How does a binder grip a helical surface where oily and charged side chains sit side by side? On this site of a DUF309 domain-containing protein from Bradyrhizobium, a tryptophan and several aliphatic residues lie among glutamates and arginines. A binder has to cover the nonpolar patches without burying a charge that has no partner.

Here is the target: MEGLRGPLPHLRYGLALNDRGYFWESQEVLEAVWAAAPQGGRERILLRACIQIANANLRLRMQKAHSAARLFGDALGELRSLTSRKAAPAGDGFVESFPIPALTALLQAKLGRPQLSKADWIAISAIVRS

And here is the starting binder, a 124-residue nanobody: QVQLQESGGGLVQAGGSLRLSCTVSGRDFSISALGWFRQAAGKGREFVAAMGRLLGRTYHTDSVKGRFTISKDSAKNTMYLQMNSLKPEDTAVYYCAHKLSVLDIGKPEEYENWGQGTQVTVSS

The two are predicted to dock like this:
């Protein structure tokens, strides 16, 4: 059912790549899902946030903490735009089942730290129900 | 230490072809995409084409679609830009650049490192 709205298995794969430390591969897979998603849809907003998180994780690995914090902030802004809107319509596909509040809270917690470290990368797949 | 080395520029008559190469030295797993930009005299850098490293997705600006083809040889860590049906307006310095994200593929400010550039001159 959800496969008719977009490539759900590729979404899961892209998120799993991130959690396994393949941060740039995660971005490429998620961008392909993003490109196939409806223009102007909430799916693209969510996917952009996930891509920004994977990129931030890469930046943390490269010891670029300020850049990572900026990207986490961008991702948080994207997610807030989703949660500030009315309940998603029935055609939102994977956005409806995605744990947006949990990811938002995690981003908020990371940004509340005085300085990020390599250990502050975010595993996305671990918070997503299969 | 990611370094980019361009080659293949030169002078060509309108309607002709050139192939640019961009070789990545010291291969780095952090590279997400390689892109080509060009800068004509007095103008800003314009996106031409890009390719993702893993999936090989290609991106082209509209003015070069059907004329320019981007490809790669992963064994040589080299990206190519095949430029066919060249026009005088294609005259520019062409730059290879790398990016750590697939987002905003056409925005030069989002690219990390740049090559020195290679001049392409298309005479009428």
């Amino acid at each position: 059912m959800e496969g008719l709205r977009g490539p759900l298995p590729h979404l899961r794969y892209g998120l799993a790549l991130n959690d396994r430390g393949y941060f740039w591969e995660s971005q490429e897979v998620l961008e392909a899902v993003w490109a196939a998603a409806p223009q102007g849809g909430r799916e693209r907003i969510l996917l952009r946030a996930c891509i920004q998180i994977a990129n931030a994780n890469l930046r943390l690995r490269m010891q670029k903490a300020h850049s990572a914090a900026r990207l986490f902030g961008d991702a948080l802004g994207e997610l807030r735009s989703l949660t500030s809107r009315k309940a998603a319509p029935a055609g939102d596909g994977f956005v409806e089942s995605f744990p947006i509040p949990a990811l938002t809270a995690l981003l908020q917690a990371k940004l509340g730290r005085p300085q990020l470290s390599k250990a502050d990368w975010i595993a996305i797949s671990a918070i997503v129900r299969s | 230490q990611v370094q980019l080395q361009e080659s293949g520029g030169g002078l060509v008559q309108a309607g002709g072809s050139l192939r640019l190469s961009c070789t990545v030295s010291g291969r780095d797993f952090s590279i997400s995409a390689l892109g080509w930009f060009r800068q004509a005299a007095g103008k800003g850098r314009e996106f031409v084409a890009a390719m993702g490293r893993l999936l090989g997705r290609t991106y082209h600006t509209d003015s070069v679609k059907g004329r320019f083809t981007i490809s790669k040889d992963s064994a040589k860590n080299t990206m190519y830009l095949q430029m066919n049906s060249l026009k005088p307006e294609d005259t520019a310095v062409y730059y290879c650049a790398h990016k750590l994200s697939v987002l905003d593929i056409g925005k030069p400010e989002e690219y990390e490192n740049w090559g020195q550039g290679t001049q392409v001159t298309v005479s009428s």

Residues are numbered sequentially along each chain, with no antibody numbering scheme. Every structure here, and every gain, loss or tie, is a computational estimate rather than a measurement.

At the start, the binder's CDR2 loop lies against target E25, E28, V29 and E31. Its CDR3 covers target L58, M62 and I51, and forms salt bridges with R48, R59 and K64. Each variant is built on the best design so far, the parent sequence, and compared with it.

Does G52K+L100Q outperform the parent sequence in binding the target? No, it is predicted to do far worse, and the model cannot place it reliably. In the parent, CDR2's G52 just brushes target E28, while CDR3's L100 rests on target L58, R59 and M62 and hydrogen-bonds to Q27 through its backbone. Lysine may be too bulky, or glutamine too polar, but the pair cannot tell us which matters.

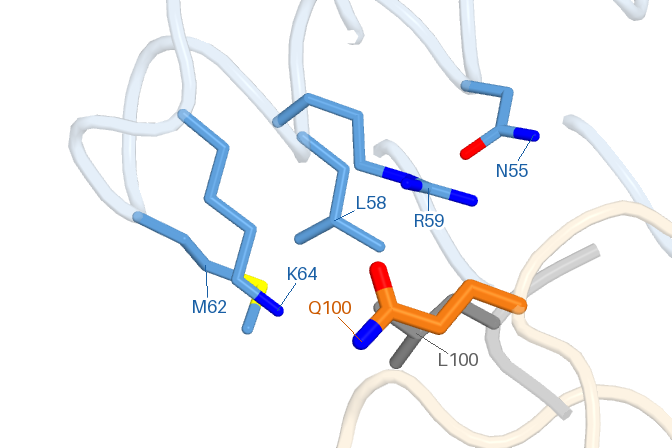
L100Q beside target N55, L58, R59, M62 and K64, with the old side chain in gray, the new one in orange and target residues in blue. The close-ups each come from a single predicted structure, whose polar contacts are dashed; the description keeps to bonds found in a majority of the models.

True or false: S32G boosts affinity for the target? True, predicted affinity goes up. This CDR1 position makes only glancing contact, with target W24, Q27 and E28 as serine and with W24 and E28 as glycine. The larger changes are around it. Binder I31 and V102 now lean on W24, and target Q27 trades its hydrogen bond with binder S101 for one with the V102 backbone. Removing the side chain perhaps lets both loops settle closer. S32G joins the parent sequence.

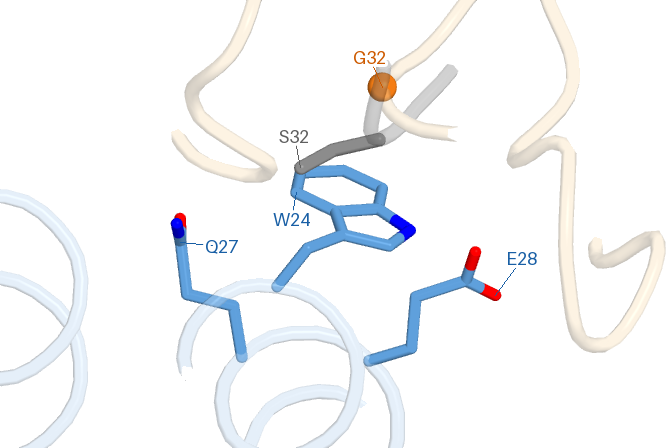
S32G with target W24, Q27 and E28.

Would L100Q+L103F disrupt binding? Yes, predicted binding falls sharply, and no dependable pose emerges. Both CDR3 leucines have nonpolar work to do in the parent: L100 on target L58, R59 and M62, and L103 on target R48, I51 and Q52. L100Q has now appeared in two poor variants, which makes it a suspect, though a phenylalanine could also be too large at 103.

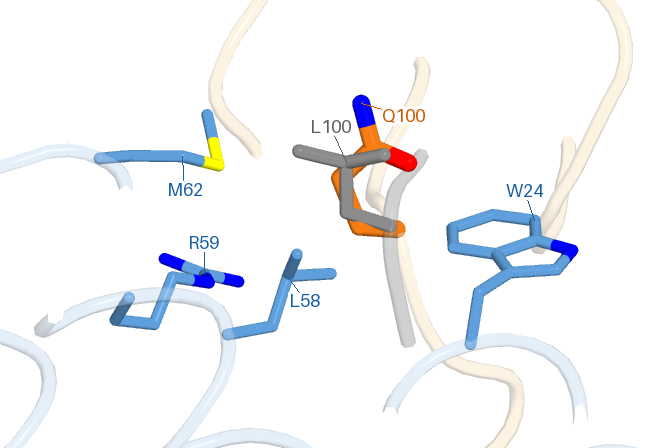
L100Q with target W24, L58, R59 and M62.

Would you expect R53F to destabilise the complex? Yes, the modelled complex is less stable. In the parent, this CDR2 residue hydrogen-bonds to target E28 through its backbone, and phenylalanine keeps that bond, so the contacts do not explain the decline. One possibility is that a positive charge helps near so many target glutamates, even without a salt bridge.

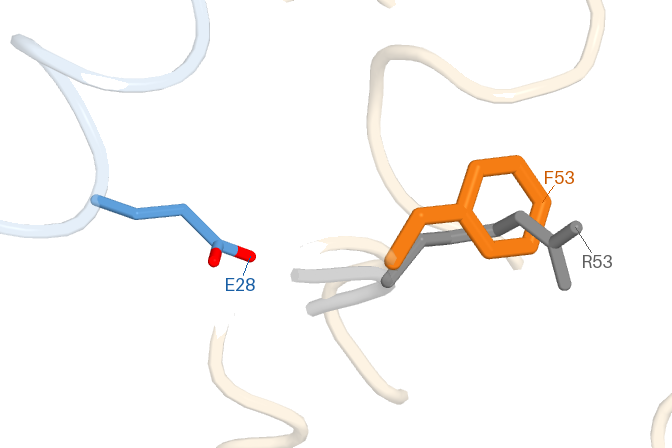
R53F with target E28.

Is binding lost with G32L+L100S? Yes, predicted binding declines steeply, leaving no trustworthy pose. Leucine adds bulk where the binder's glycine skims target W24 and E28, while serine removes most of the side chain that covers target L58, R59 and M62. Crowding at one spot and a gap at the other are both plausible causes.

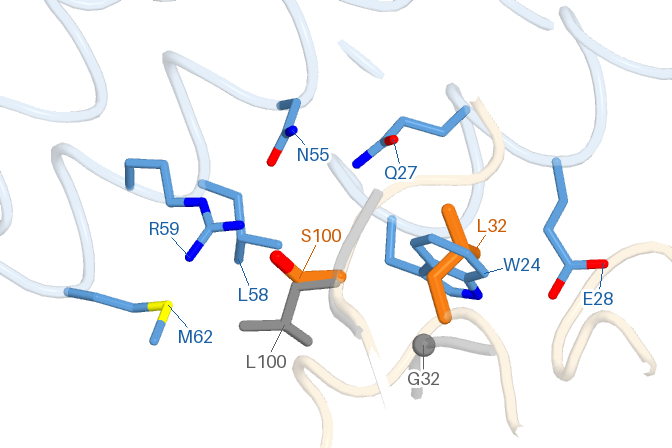
G32L+L100S laid onto the parent's pose, with target W24, Q27, E28, N55, L58, R59 and M62.

Is it fair to say that L100F outperforms the parent sequence? Yes, it is predicted to bind better. Phenylalanine keeps leucine's backbone hydrogen bond to target Q27 and sits on the same L58, R59 and M62. Elsewhere, binder R57 adds packing against target E31. A broad, flat ring probably covers the leucine, the methionine and the arginine's hydrocarbon stem more fully. L100F is carried forward alongside S32G.

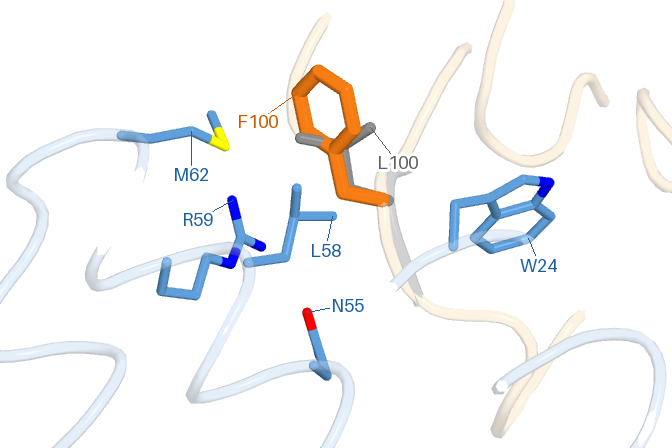
L100F with target W24, N55, L58, R59 and M62.

True or false: G32S+R53P raises affinity? False, predicted affinity drops a long way, and the binder's placement becomes uncertain. G32S restores the starting serine near target W24, undoing an earlier gain. R53P alters a residue whose backbone bonds to target E28, and proline both lacks an amide hydrogen and restricts a loop's shape. Since the starting design docks with serine at 32, proline is the likelier culprit, although it is not tested alone.

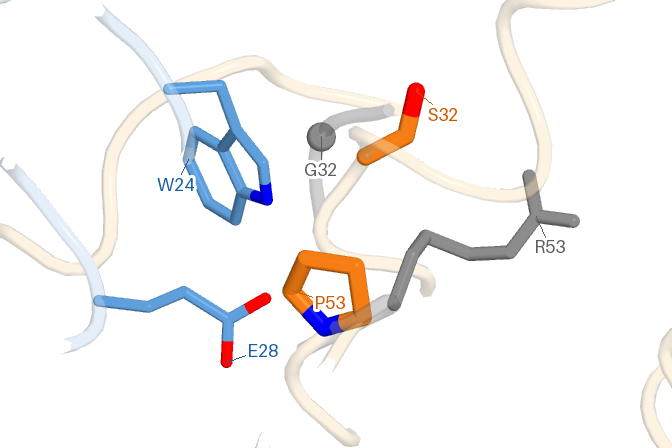
G32S+R53P laid onto the parent's pose, with target W24 and E28.

Would F100I disrupt binding? Yes, the predicted loss is large. Isoleucine still reaches target L58, R59 and M62 and keeps the backbone bond to Q27, and binder E112 even picks up a salt bridge with target K64. These contacts do not account for the loss. Because leucine is workable here, shape seems to matter as well as greasiness: isoleucine branches right beside the backbone and may fit less snugly.

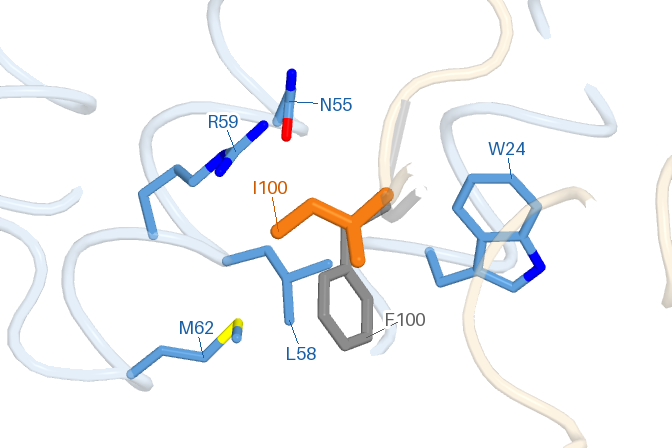
F100I with target W24, N55, L58, R59 and M62.

Should we expect L55M to destabilise the complex? No, computed stability stays about the same. Like leucine, methionine at this CDR2 position lies against target E28 and V29 and bonds to E28 through its backbone. Either flexible nonpolar side chain appears to serve. With no clear gain, the parent keeps L55.

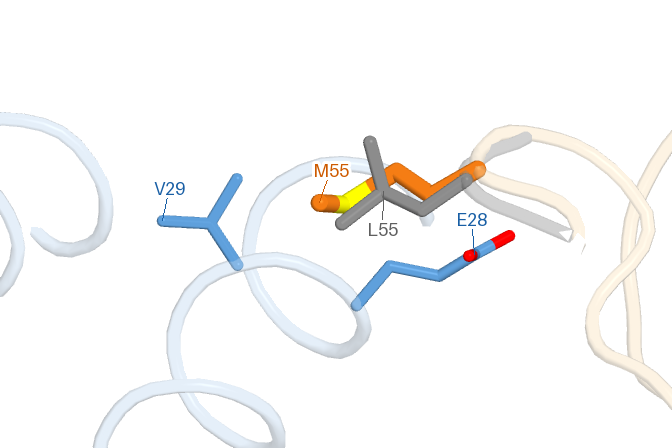
L55M with target E28 and V29.

Is binding lost with F100H? Yes, predicted binding weakens greatly. Histidine retains the backbone bond to target Q27 and the contacts with L58 and M62, but no longer lies against R59. Binder R57 also loses its packing on target E31. A ring alone is apparently not enough, and this smaller, more polar one is probably a poor cover for the patch.

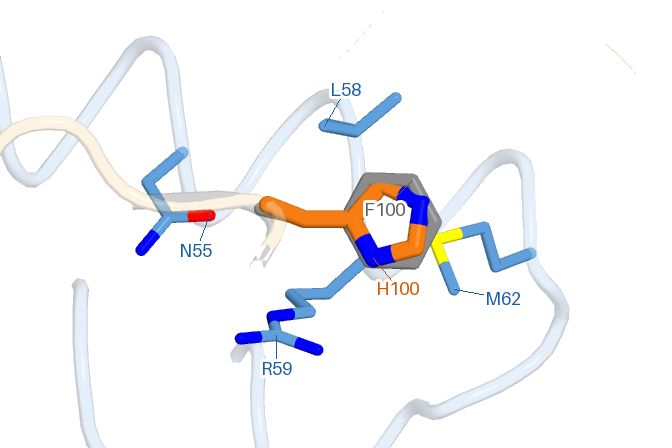
F100H with target N55, L58, R59 and M62.

Does L54Q+E112D beat the parent sequence? No, it is predicted to fall far short, with no convincing pose. In the parent, CDR2's L54 rests on target E25 and E28, with a backbone bond to E28, and CDR3's E112 forms a salt bridge with target R59. Glutamine may be a poorer match for the glutamates' hydrocarbon stems, and aspartate keeps the charge but shortens its reach. Either could contribute.

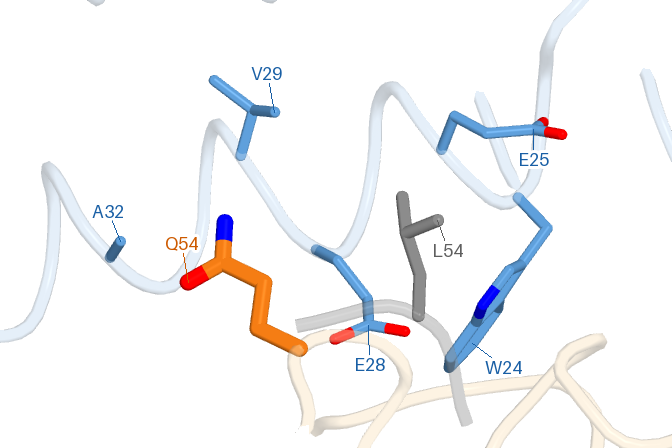
L54Q laid onto the parent's pose, with target W24, E25, E28, V29 and A32.

True or false: D28F+A33V boosts affinity? True, computed affinity rises. Both mutations are in CDR1. Binder D28 has no lasting contact with the target, whereas F28 reaches target M62. Binder A33 only grazes target W24, whereas V33 sits firmly against it. Each adds nonpolar contact to a nonpolar partner, so the credit belongs to the pair, and both enter the parent sequence.

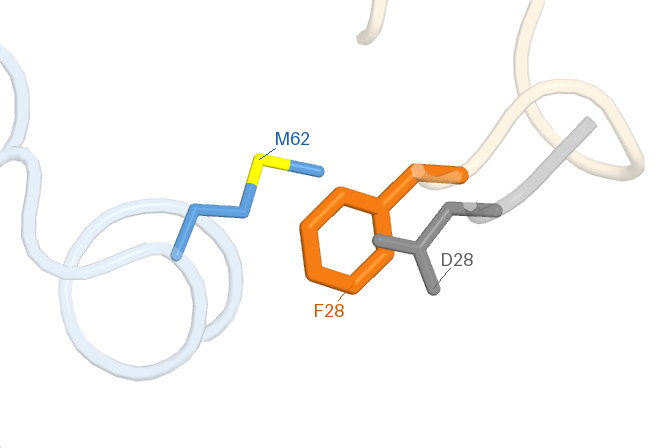
D28F with target M62.

Would F28I+V33R disrupt binding? Yes, predicted binding is weaker. Binder I28 makes no lasting contact, so the packing on target M62 goes. R33 gives up valine's hold on target W24 and forms a salt bridge with target E31, but binder R57 loses its own bridge to that glutamate. Binder V102 gains packing on target E28 while L55 loses it. The new charge seems merely to replace an existing pairing, while nonpolar contact is lost at both mutated positions.

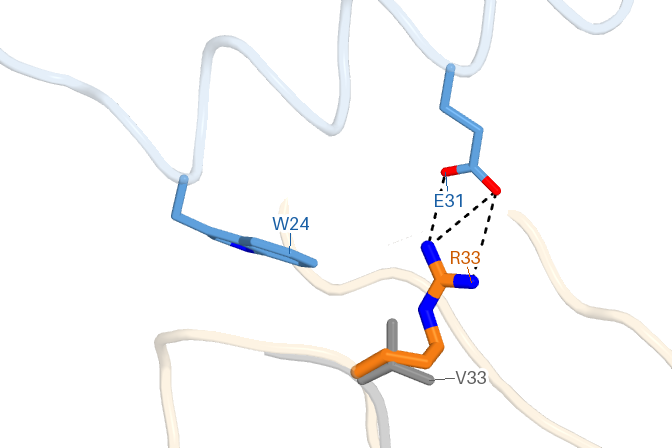
V33R with target W24 and E31.

Would you expect G32L+G56H to destabilise the complex? Yes, the predicted destabilisation is severe, and the model settles on no reliable pose. The binder's G32 passes close to target W24, and its G56, in CDR2, close to target E28. Large side chains could clash there or deny the loops a backbone shape that glycine allows. This is the second poor variant containing G32L, though both carry another mutation.

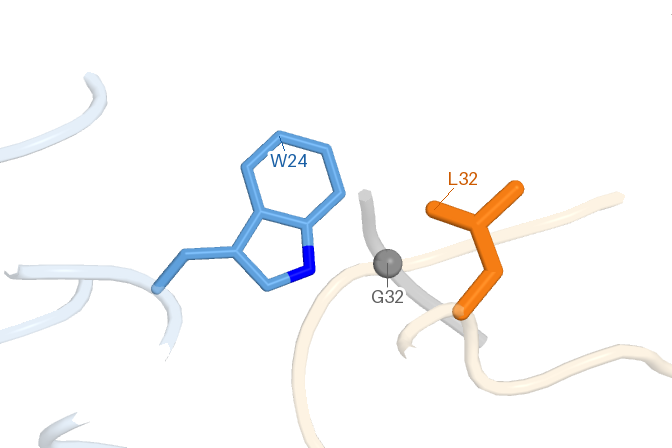
G32L with target W24.

Is binding lost with F28L+D104S? Yes, much of it, by prediction. Leucine at binder position 28 does not keep phenylalanine's contact with target M62, echoing isoleucine. In CDR3, serine cannot replace the salt bridge from D104 to target R48. Neither new residue touches the target consistently, and the loss cannot be divided between them.

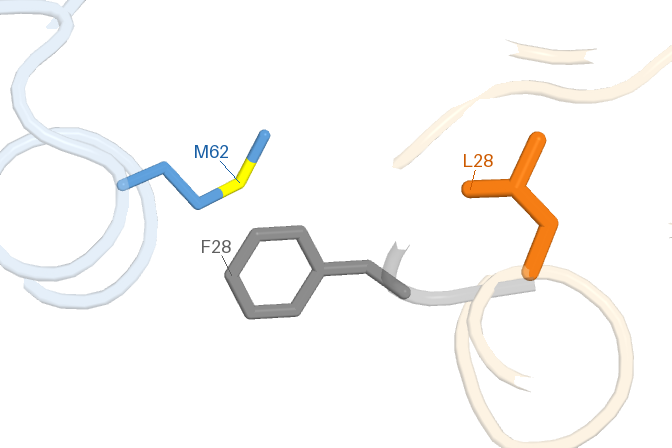
F28L with target M62.

Does G52S outperform the parent sequence? No, its predicted binding is on par. Where the binder's glycine only brushes target E28, serine hydrogen-bonds to it, and binder V102 gains packing on the same glutamate. The new bond may do little more than replace those that the two groups would make with water. A small side chain evidently fits in the model, but the parent keeps G52.

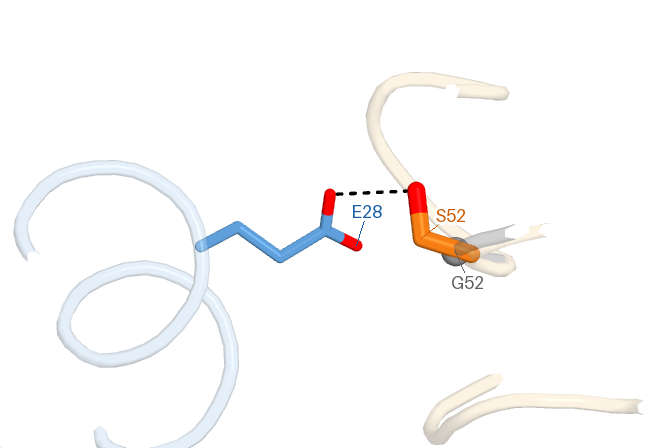
G52S with target E28.

The best design overall is therefore D28F+S32G+A33V+L100F. It is predicted to bind far better than the starting nanobody, with a confidently modelled interface.

Its sequence is: QVQLQESGGGLVQAGGSLRLSCTVSGRFFSIGVLGWFRQAAGKGREFVAAMGRLLGRTYHTDSVKGRFTISKDSAKNTMYLQMNSLKPEDTAVYYCAHKFSVLDIGKPEEYENWGQGTQVTVSS

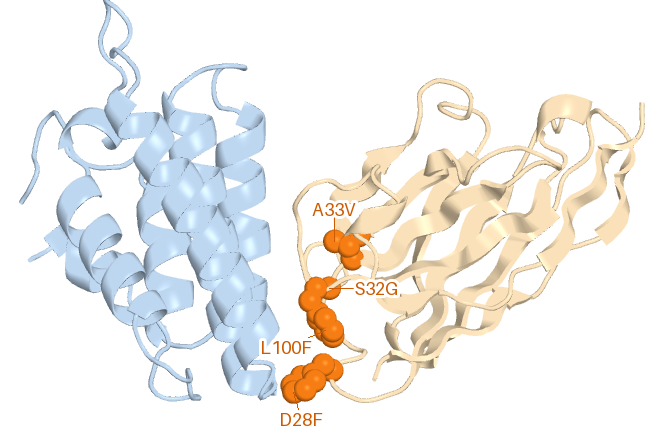
The whole final complex, with the target in pale blue, the binder in pale orange and the side chains that differ from the start as orange spheres.

So what does this target want from a binder? The predictions favor generous nonpolar cover of two neighbouring areas. Target L58, R59 and M62 are best served by phenylalanine at binder position 100, with leucine workable and isoleucine and histidine much poorer. Binder F28 also reaches M62, which leucine and isoleucine there do not. Target W24 takes the aliphatic side chains of binder I31, V33 and V102, with glycine preferred at 32. Beside these areas, binder L103 covers target R48, I51 and Q52.

The favored designs also keep a polar framework. The backbones of binder F100 and V102 bond to target Q27, and those of L54 and L55 to target E28, with methionine an acceptable alternative at 55. Binder R57 and Y59 engage target E31, while binder D104 and E112 pair with target R48 and R59. Arginine is preferred to phenylalanine at binder position 53.

The predictions argue against polar side chains at binder position 100. More tentatively, because these mutations come only in pairs, they argue against bulk at glycines 32, 52 and 56, proline at 53, a rival arginine at 33, and shortening or removing the acidic side chains at 104 and 112. In these models, an extra hydrogen bond or salt bridge is no guarantee of progress, and the gains go with well-fitted nonpolar contact.